# Substitutions in a minibinder against a bacterial DUF4253 domain-containing protein

Target sequence: MEPQEPEIGQWPSQAYPSTGLSVASDVLTSKPLDRVHILRLPTAEAAAVPAVLRWGGWNACPAPEYHVAALRSWRERYDAELIGLSGDVMNLRVTHRPSTRDEAIDLAREQFLYCEDIVSQGTGTLAPLAAMLMQDPWWFFWWD

Starting binder sequence: MKINIKELEKSIFEVNGDKIIAYAIDFTEDEYEELAEFVLKLIKEYGNFRFVIFRTKDTEELKDFLEKR

Computed backbone of the complex, before any changes:
């Protein structure tokens, strides 16, 4: 059975709050971890980071080269920078945002195709995600 | 928070022949924007390297992720 494209839904009256850079939490306690690592990687290209780390390719998370392609595309269009990773979360910081609701819906569709969980397990429909994308300099991805 | 990367505890890992340096840093959730801005500054200042914040439970979990396939 083919996956269905999510409904656009209603544009929200208030956007979801941004969490910014995601803080990994202990699953049992829900308390944030108090230590992280800054990785220095031997590449000049931000989009190459998932390939260097071999990040991706488990469960619904696409292979690293898919992440590389997505990061290259979004860097060109939105000046997106990869800032954070965990075992299942990716955070990008962006400086350009969609300027119209139609553009934001199109971007939300792109993000759904890249990471279905942020809609199917998150916002439910596309419009709340689109609204976040117009306002929030942080993009959040999570794969089950 | 003041961050001097040369003073941070570091570990060195190898992934497919690439050497990756991991700098450990303690922080509170109130400081995560400062941490992100610090990483953005590193990216701007060091053109031959990329920096990313990688969040795992501890250094052993980081090692497991980087060195196991």
């Amino acid at each position: 059975m083919e996956p269905q494209e999510p409904e656009i839904g209603q544009w929200p009256s208030q956007a979801y709050p941004s969490t910014g850079l995601s803080v990994a939490s202990d699953v049992l306690t829900s308390k944030p971890l108090d230590r992280v690592h800054i990785l220095r990687l031997p590449t000049a290209e931000a989009a190459a980071v998932p390939a260097v780390l071999r990040w991706g390719g488990w469960n619904a998370c696409p292979a690293p080269e898919y992440h590389v392609a997505a990061l290259r595309s979004w860097r060109e269009r939105y000046d997106a920078e990869l800032i954070g990773l965990s075992g299942d979360v990716m955070n990008l910081r962006v400086t350009h945002r969609p300027s119209t609701r139609d553009e934001a819906i199109d971007l939300a569709r792109e993000q759904f195709l890249y990471c279905e969980d942020i809609v199917s397990q998150g916002t439910g429909t596309l419009a709340p995600l689109a609204a976040m994308l117009m306002q929030d300099p942080w993009w959040f991805f999570w794969w089950d | 928070m003041k961050i001097n990367i040369k003073e941070l505890e570091k570990s060195i890992f190898e992934v497919n022949g690439d050497k990756i340096i991991a700098y450990a840093i303690d922080f509170t959730e109130d400081e995560y924007e400062e941490l992100a801005e610090f990483v953005l500054k590193l990216i701007k200042e060091y053109g031959n390297f990329r920096f990313v914040i990688f969040r795992t439970k501890d250094t052993e979990e980081l090692k497991d992720f980087l060195e196991k396939r």

The site centred on a target strand running from Arg35 to Leu41, which paired through its backbone with the second and third strands of the 69-residue binder. The third strand also met target Ile83 to Leu85, while the binder's first helix faced target Ile38, Arg93 and Trp138.

All structures and binding outcomes were predictions, with no experimental measurement behind them. Each variant was compared with the parent sequence, the best design up to that point. Substituted residues belong to the binder, and their contact partners to the target.

## Glu33 to Trp, Leu35 to Val, Leu40 to Asp, Arg69 to Trp

Glu33 had formed a salt bridge with target Arg93 and a hydrogen bond with Trp138. Leu35 had touched Ile38, Leu40 had touched Glu81 and Ile83, and Arg69 had lain against Arg54.

The variant was predicted to impair binding. Trp33 found no stable partner and Val35 only grazed Ile38, while Trp69 stayed against Arg54. Asp40 gained a salt bridge with Arg93, which apparently did not offset the losses.

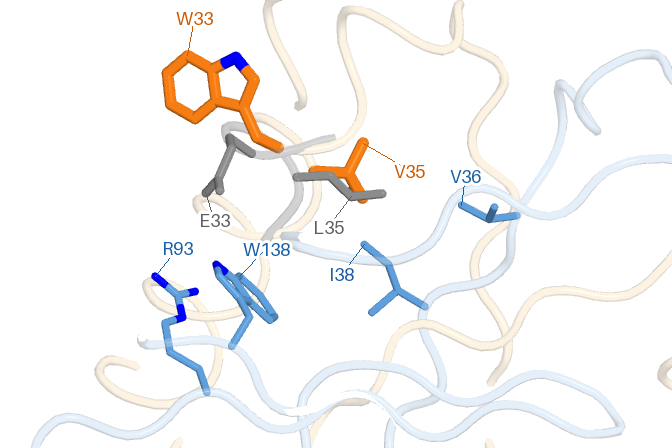
Glu33 to Trp and Leu35 to Val near target Ile38, Arg93 and Trp138, with old side chains gray, new ones orange and target residues blue. The close-ups each come from a single predicted structure, whose polar contacts are dashed; the text counts only contacts that most of the models share.

## Phe51 to Gly, Val52 to Ile

In the third strand, Phe51 had rested on target Ile38 and Arg40, and Val52 on Leu39 and Ile83 to Leu85.

Computed binding went down. Ile52 kept the backbone bond to Leu39 and reached Leu41 and Leu82, but Gly51 made little contact. Glycine probably both removed packing and loosened the strand.

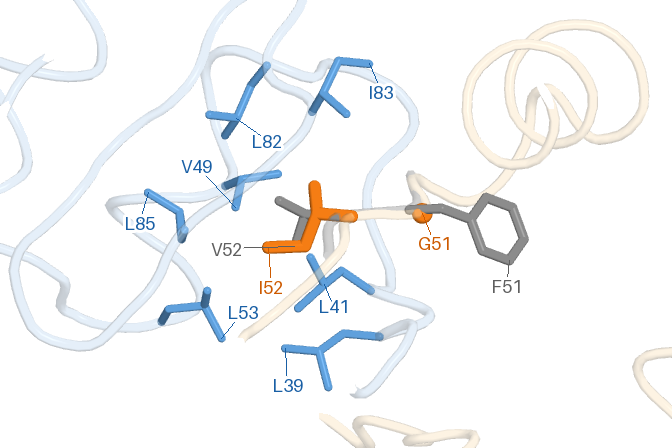
Val52 to Ile and Phe51 to Gly beside target Leu39, Leu41 and Leu85.

## Val15 to Gln, Asn16 to Asp

Both original residues had contacted target Arg54, Asn16 with a hydrogen bond.

This pair was predicted to destabilize the complex. Both new residues lay near Arg40 instead, Asp16 making a backbone hydrogen bond, and binder Asp18 lost contact with target Pro42 and Val52. This edge of the interface appeared to have shifted unfavorably.

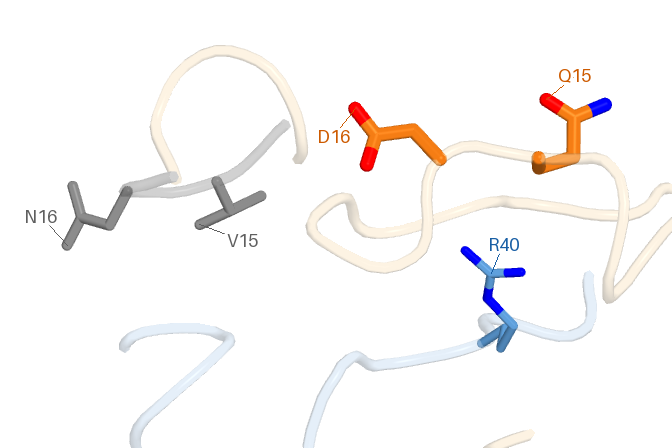
Asn16 to Asp and Val15 to Gln near target Arg40, with the old binder laid onto the new pose.

## Asp18 to His, Phe27 to Asn

Asp18 had touched target Pro42 and Val52, and Phe27 had covered Asp34 to Val36.

Computed binding was essentially unchanged. His18 kept the same partners, and Asn27 retained the backbone bond to Asp34 without the ring's packing, suggesting that the backbone mattered more here.

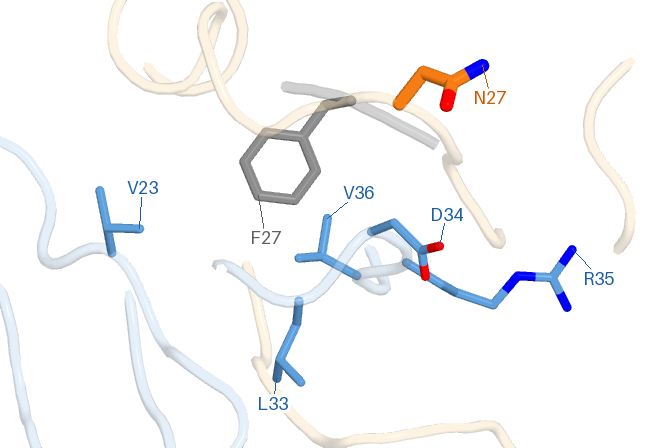
Phe27 to Asn beside target Asp34, Arg35 and Val36.

## Gly47 to Pro, Arg50 to Asn

Gly47 had grazed target Ala44. Arg50 had stretched along the Thr43 to Ala46 segment, forming a salt bridge with Glu81 but lying near the like-charged Arg75.

The substitutions were predicted to improve binding, and the variant became the parent sequence. Asn50 kept the backbone pairing with Leu41 and Thr43 and hydrogen-bonded to the backbone of Thr43 and Ala44. A short, neutral amide plausibly fitted this loop without charge repulsion. Pro47 added no contact, though it may have stiffened the binder.

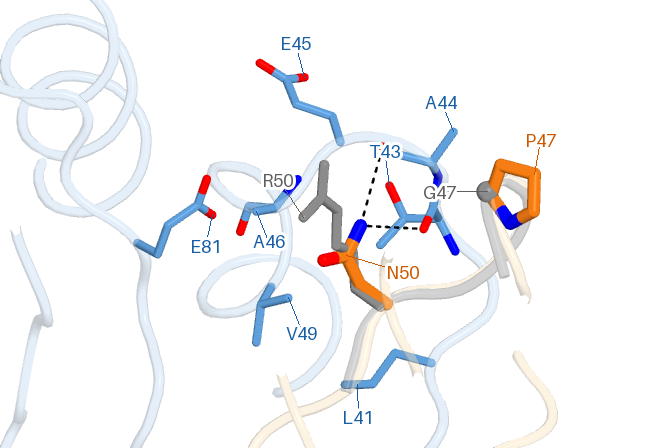
Arg50 to Asn and Gly47 to Pro near target Thr43, Ala44 and Glu81.

## Tyr32 to Phe, Ile53 to Trp

Tyr32 had contacted target Gly20, Leu21 and Trp138, and the Ile53 side chain had touched Leu21 and Val36.

No appreciable change in binding was predicted. Phe32 retained only Trp138, while Trp53 kept its backbone bonds and lay against Ile83, Gly84 and Trp138. One set of nonpolar contacts seemingly replaced another, and the parent sequence was retained.

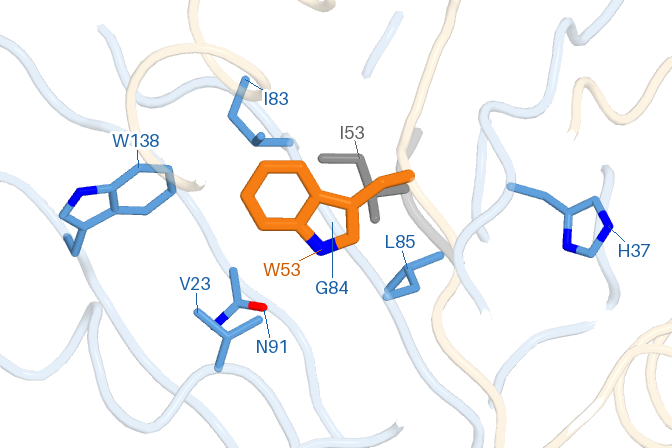
Ile53 to Trp among target Ile83, Gly84 and Trp138.

## Ala24 to Val, Asp26 to Glu, Phe51 to Val, Val52 to Tyr

Ala24 had touched target Arg35, with which Asp26 formed a salt bridge. Phe51 had rested on Ile38 and Arg40, and Val52 among hydrophobic residues including Leu39 and Leu85.

Computed binding fell sharply. Val24 and Glu26 touched Arg35 without a salt bridge, and Val51 made only glancing contacts. Tyr52 reached Leu41 and Leu53, possibly crowding the strand pairing, but no single cause was isolated.

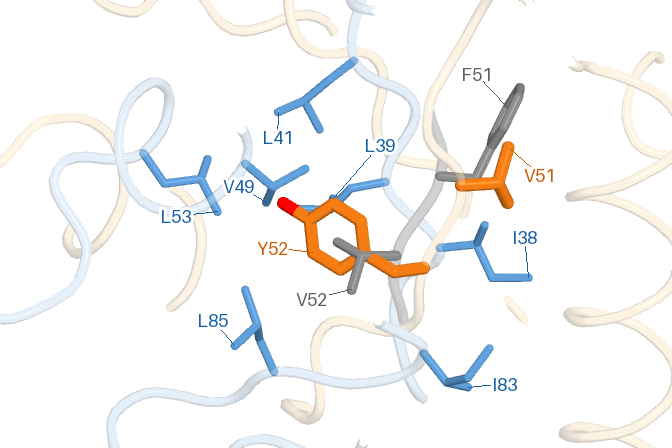
Val52 to Tyr and Phe51 to Val near target Ile38, Leu39 and Leu53.

## Ile25 to Val, Glu29 to Pro, Arg55 to Gly, Arg69 to Gln

Ile25 had touched target Val36 and Ile38, and Glu29 had hydrogen-bonded to Ser25. Arg55 had lain against Val23, Leu33 and Val36, and Arg69 against Arg54.

These changes were predicted to stabilize the complex, and all were carried into the new parent sequence. Val25 and Gly55 kept their backbone bonds to Val36 and Leu85, respectively, and Pro29 met Pro32. Gln69 touched Leu53 and made a backbone hydrogen bond with Arg54. Removing positive charge from a nonpolar patch and from beside a target arginine may have helped.

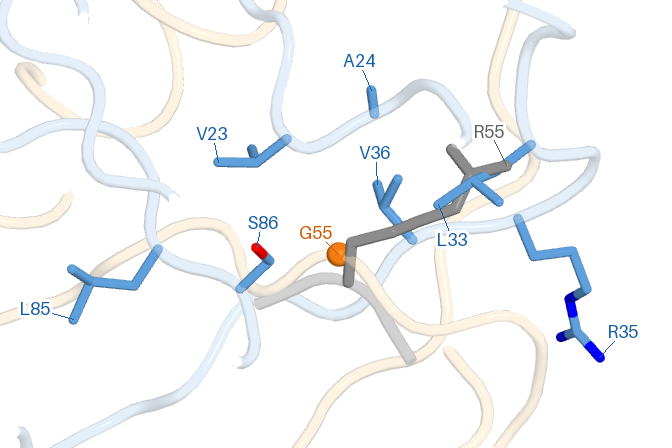
Arg55 to Gly near target Val23, Leu33, Val36 and Leu85.

## Phe54 to Leu, Thr56 to Asp

Phe54 had covered target Leu39, Leu85 and Ser86, whereas Thr56 had only brushed Leu33, Arg35 and His37.

Computed binding declined. Leu54 no longer reached Ser86, Asp56 formed no salt bridge, and binder Thr59 lost its hydrogen bond to target His37. Leucine may have filled the ring's space less well.

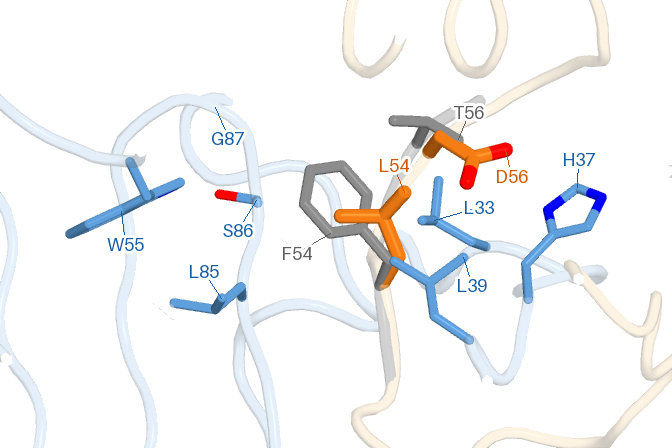
Phe54 to Leu and Thr56 to Asp near target His37, Leu39 and Ser86.

## Glu33 to Arg, Val52 to Ile, Phe54 to Tyr, Leu62 to Ala

Glu33 had engaged target Arg93 and Trp138. Val52 and Phe54 had both touched Leu39 and Leu85, and Leu62 had covered His37 and Leu39.

The set was predicted to impair binding severely. Ile52 and Tyr54 largely preserved their contacts, but Arg33 had no lasting partner and Ala62 scarcely reached His37. Charge reversal opposite Arg93 and lost hydrophobic bulk were the likelier causes.

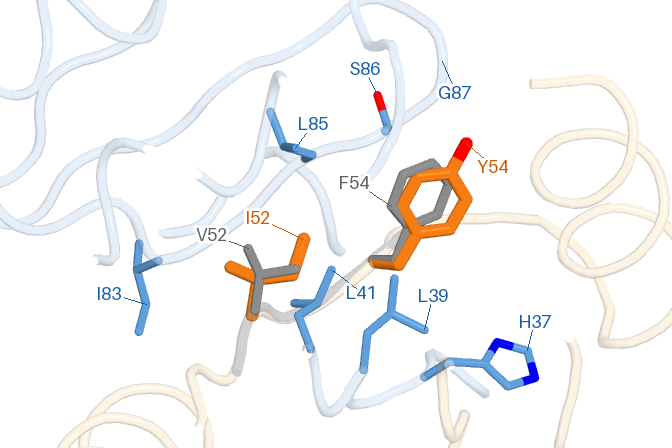
Val52 to Ile and Phe54 to Tyr beside target Leu39, Leu85 and Ser86.

## Phe51 to Val, Gly55 to Thr

Phe51 had contacted target Ile38 and Arg40, and Gly55 had bonded to the Leu85 backbone.

A large destabilization of the complex was predicted. Val51 still touched Ile38 and Arg40, and Thr55 added contacts with Val23 and Val36, so the contacts did not explain the drop. Both variants carrying Val51 fared very poorly, hinting that the ring's bulk mattered.

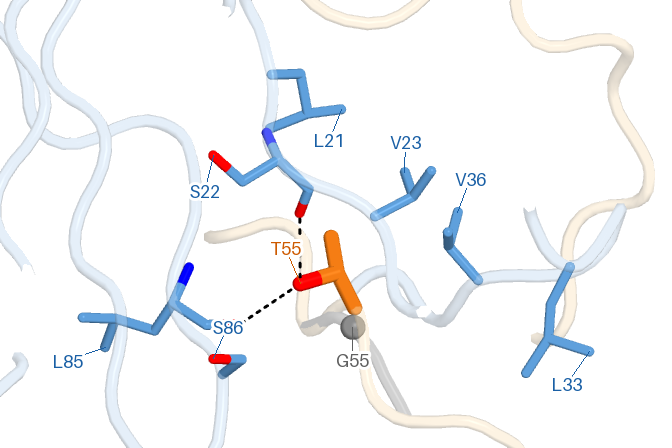
Gly55 to Thr near target Val23, Val36 and Leu85.

## Asn50 to Arg, Phe54 to Asn, Thr56 to Ser, Thr59 to Asp

Asn50 had bonded to the backbone of target Thr43 and Ala44, and Phe54 had covered Leu39, Leu85 and Ser86. Thr56 had grazed His37, to which Thr59 hydrogen-bonded.

Computed binding went down. Arg50 again approached Arg75, and Asn54 traded packing on Leu85 for a hydrogen bond to its backbone, probably a poor exchange. Ser56 made a backbone hydrogen bond with His37, but Asp59 barely reached it.

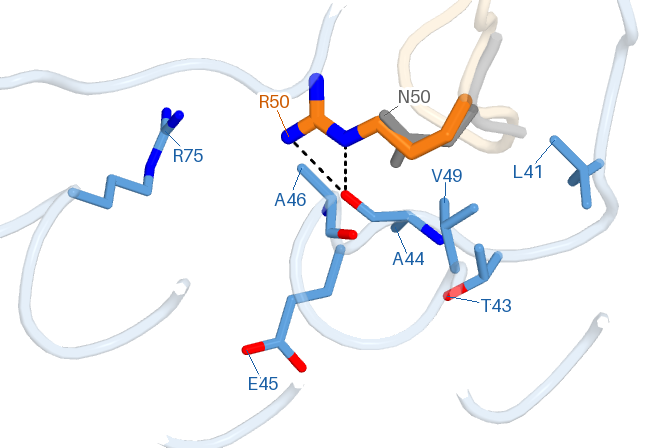
Asn50 to Arg near target Thr43, Ala44 and Arg75.

## Phe27 to Asp, Glu33 to Trp, Asn50 to Glu, Phe54 to Asn

Phe27 had touched target Arg35 and Val36, Glu33 had paired with Arg93, Asn50 had held the Thr43 loop, and Phe54 had covered Leu39 and Leu85.

The variant was predicted to impair binding greatly. It could not be placed reliably on the target, so its contacts were unknown. Disturbing several anchors at once was a plausible cause.

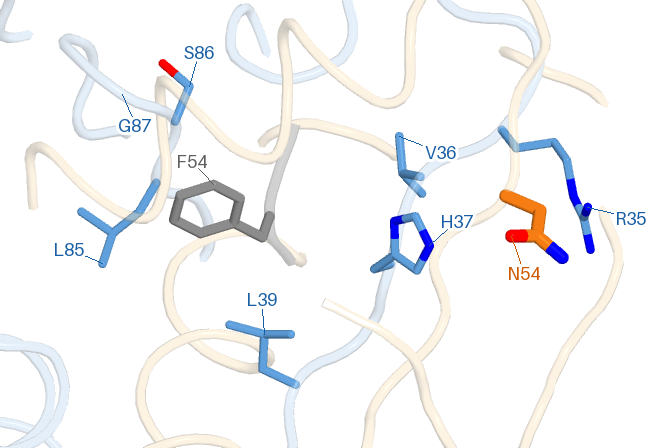
Phe54 to Asn near target Leu39 and Leu85, with the variant laid onto the parent's pose.

## Ala24 to Ser, Leu66 to Thr

Ala24 had lightly touched target Arg35 to His37, and Leu66 had brushed Leu53.

The pair was predicted to destabilize the complex. Ser24 hydrogen-bonded to His37, while binder Thr59 lost its bond to that residue, suggesting competition for one partner. Thr66 made no persistent contact.

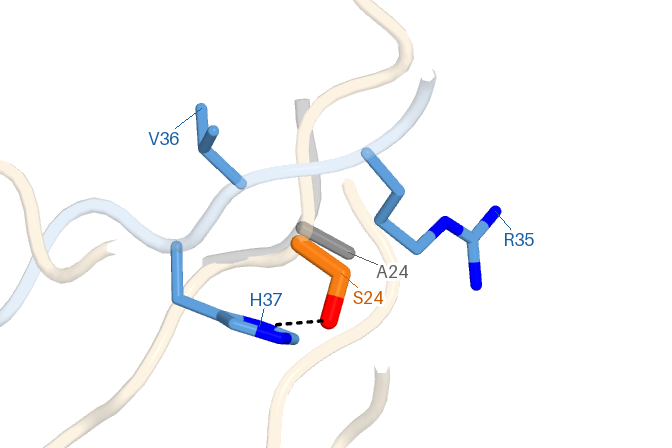
Ala24 to Ser beside target Arg35, Val36 and His37.

## Asn50 to Arg, Phe54 to Asn

Asn50 had engaged the backbone of target Thr43 and Ala44, and Phe54 the patch around Leu85.

Computed binding dropped, even with binder Thr56 and Thr59 left intact. Arg50 once more lay near Arg75, and Asn54 lost packing on Leu85 and Ser86. Repulsion, reduced hydrophobic contact or both could have been responsible.

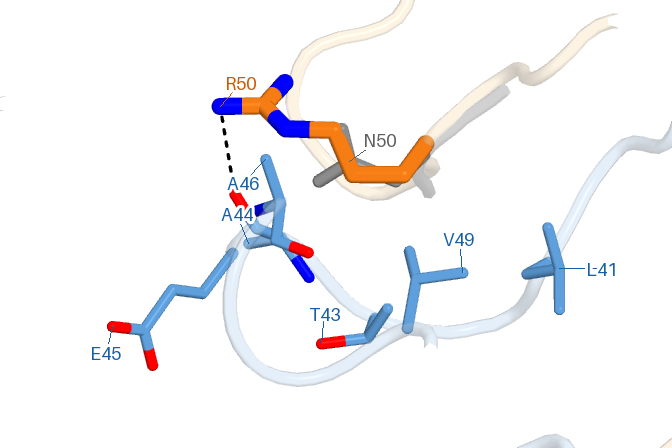
Asn50 to Arg beside target Thr43 to Ala46.

## Phe38 to Met, Asn50 to Val

Phe38 had rested on target Ile38, and the Asn50 side chain had bonded to the backbone of Thr43 and Ala44.

These substitutions were predicted to impair binding. Met38 still touched Ile38. Val50 kept the strand pairing and lay along the loop but could not form side-chain hydrogen bonds, which probably contributed to the loss.

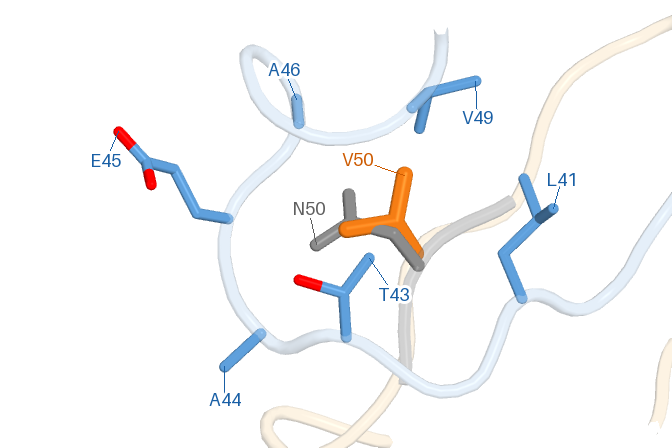
Asn50 to Val beside target Thr43, Ala44 and Ala46.

## Final design and target preferences

The best design combined Ile25 to Val, Glu29 to Pro, Gly47 to Pro, Arg50 to Asn, Arg55 to Gly and Arg69 to Gln. It was predicted to bind far better than the starting binder, with a confidently modelled interface.

Final binder sequence: MKINIKELEKSIFEVNGDKIIAYAVDFTPDEYEELAEFVLKLIKEYPNFNFVIFGTKDTEELKDFLEKQ

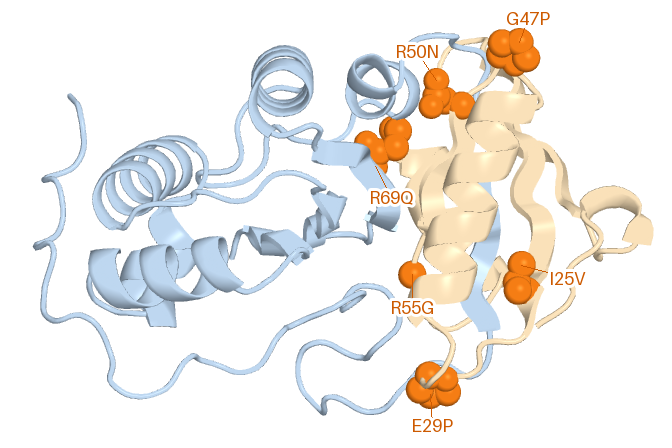
The final complex, with the target pale blue, the binder pale orange and side chains that differ from the start as orange spheres.

The predictions favored backbone pairing along both sides of the target's central strand, through binder residues 21 to 27 and 50 to 55. They favored a short, neutral hydrogen-bonding side chain at 50, phenylalanine at 51 and 54, and compact valine at 52. Acidic Glu33 and Asp26 suited target Arg93 and Arg35, while Thr59 and Leu62 suited His37 and Leu39. Positions 18, 27, 32 and 53 appeared more tolerant.

Because substitutions came in groups, these preferences remained inferences. The predictions disfavored shrinking the rings at 51 and 54, replacing the acid at 33 with tryptophan or arginine, and placing binder arginines beside target Arg54 or Arg75.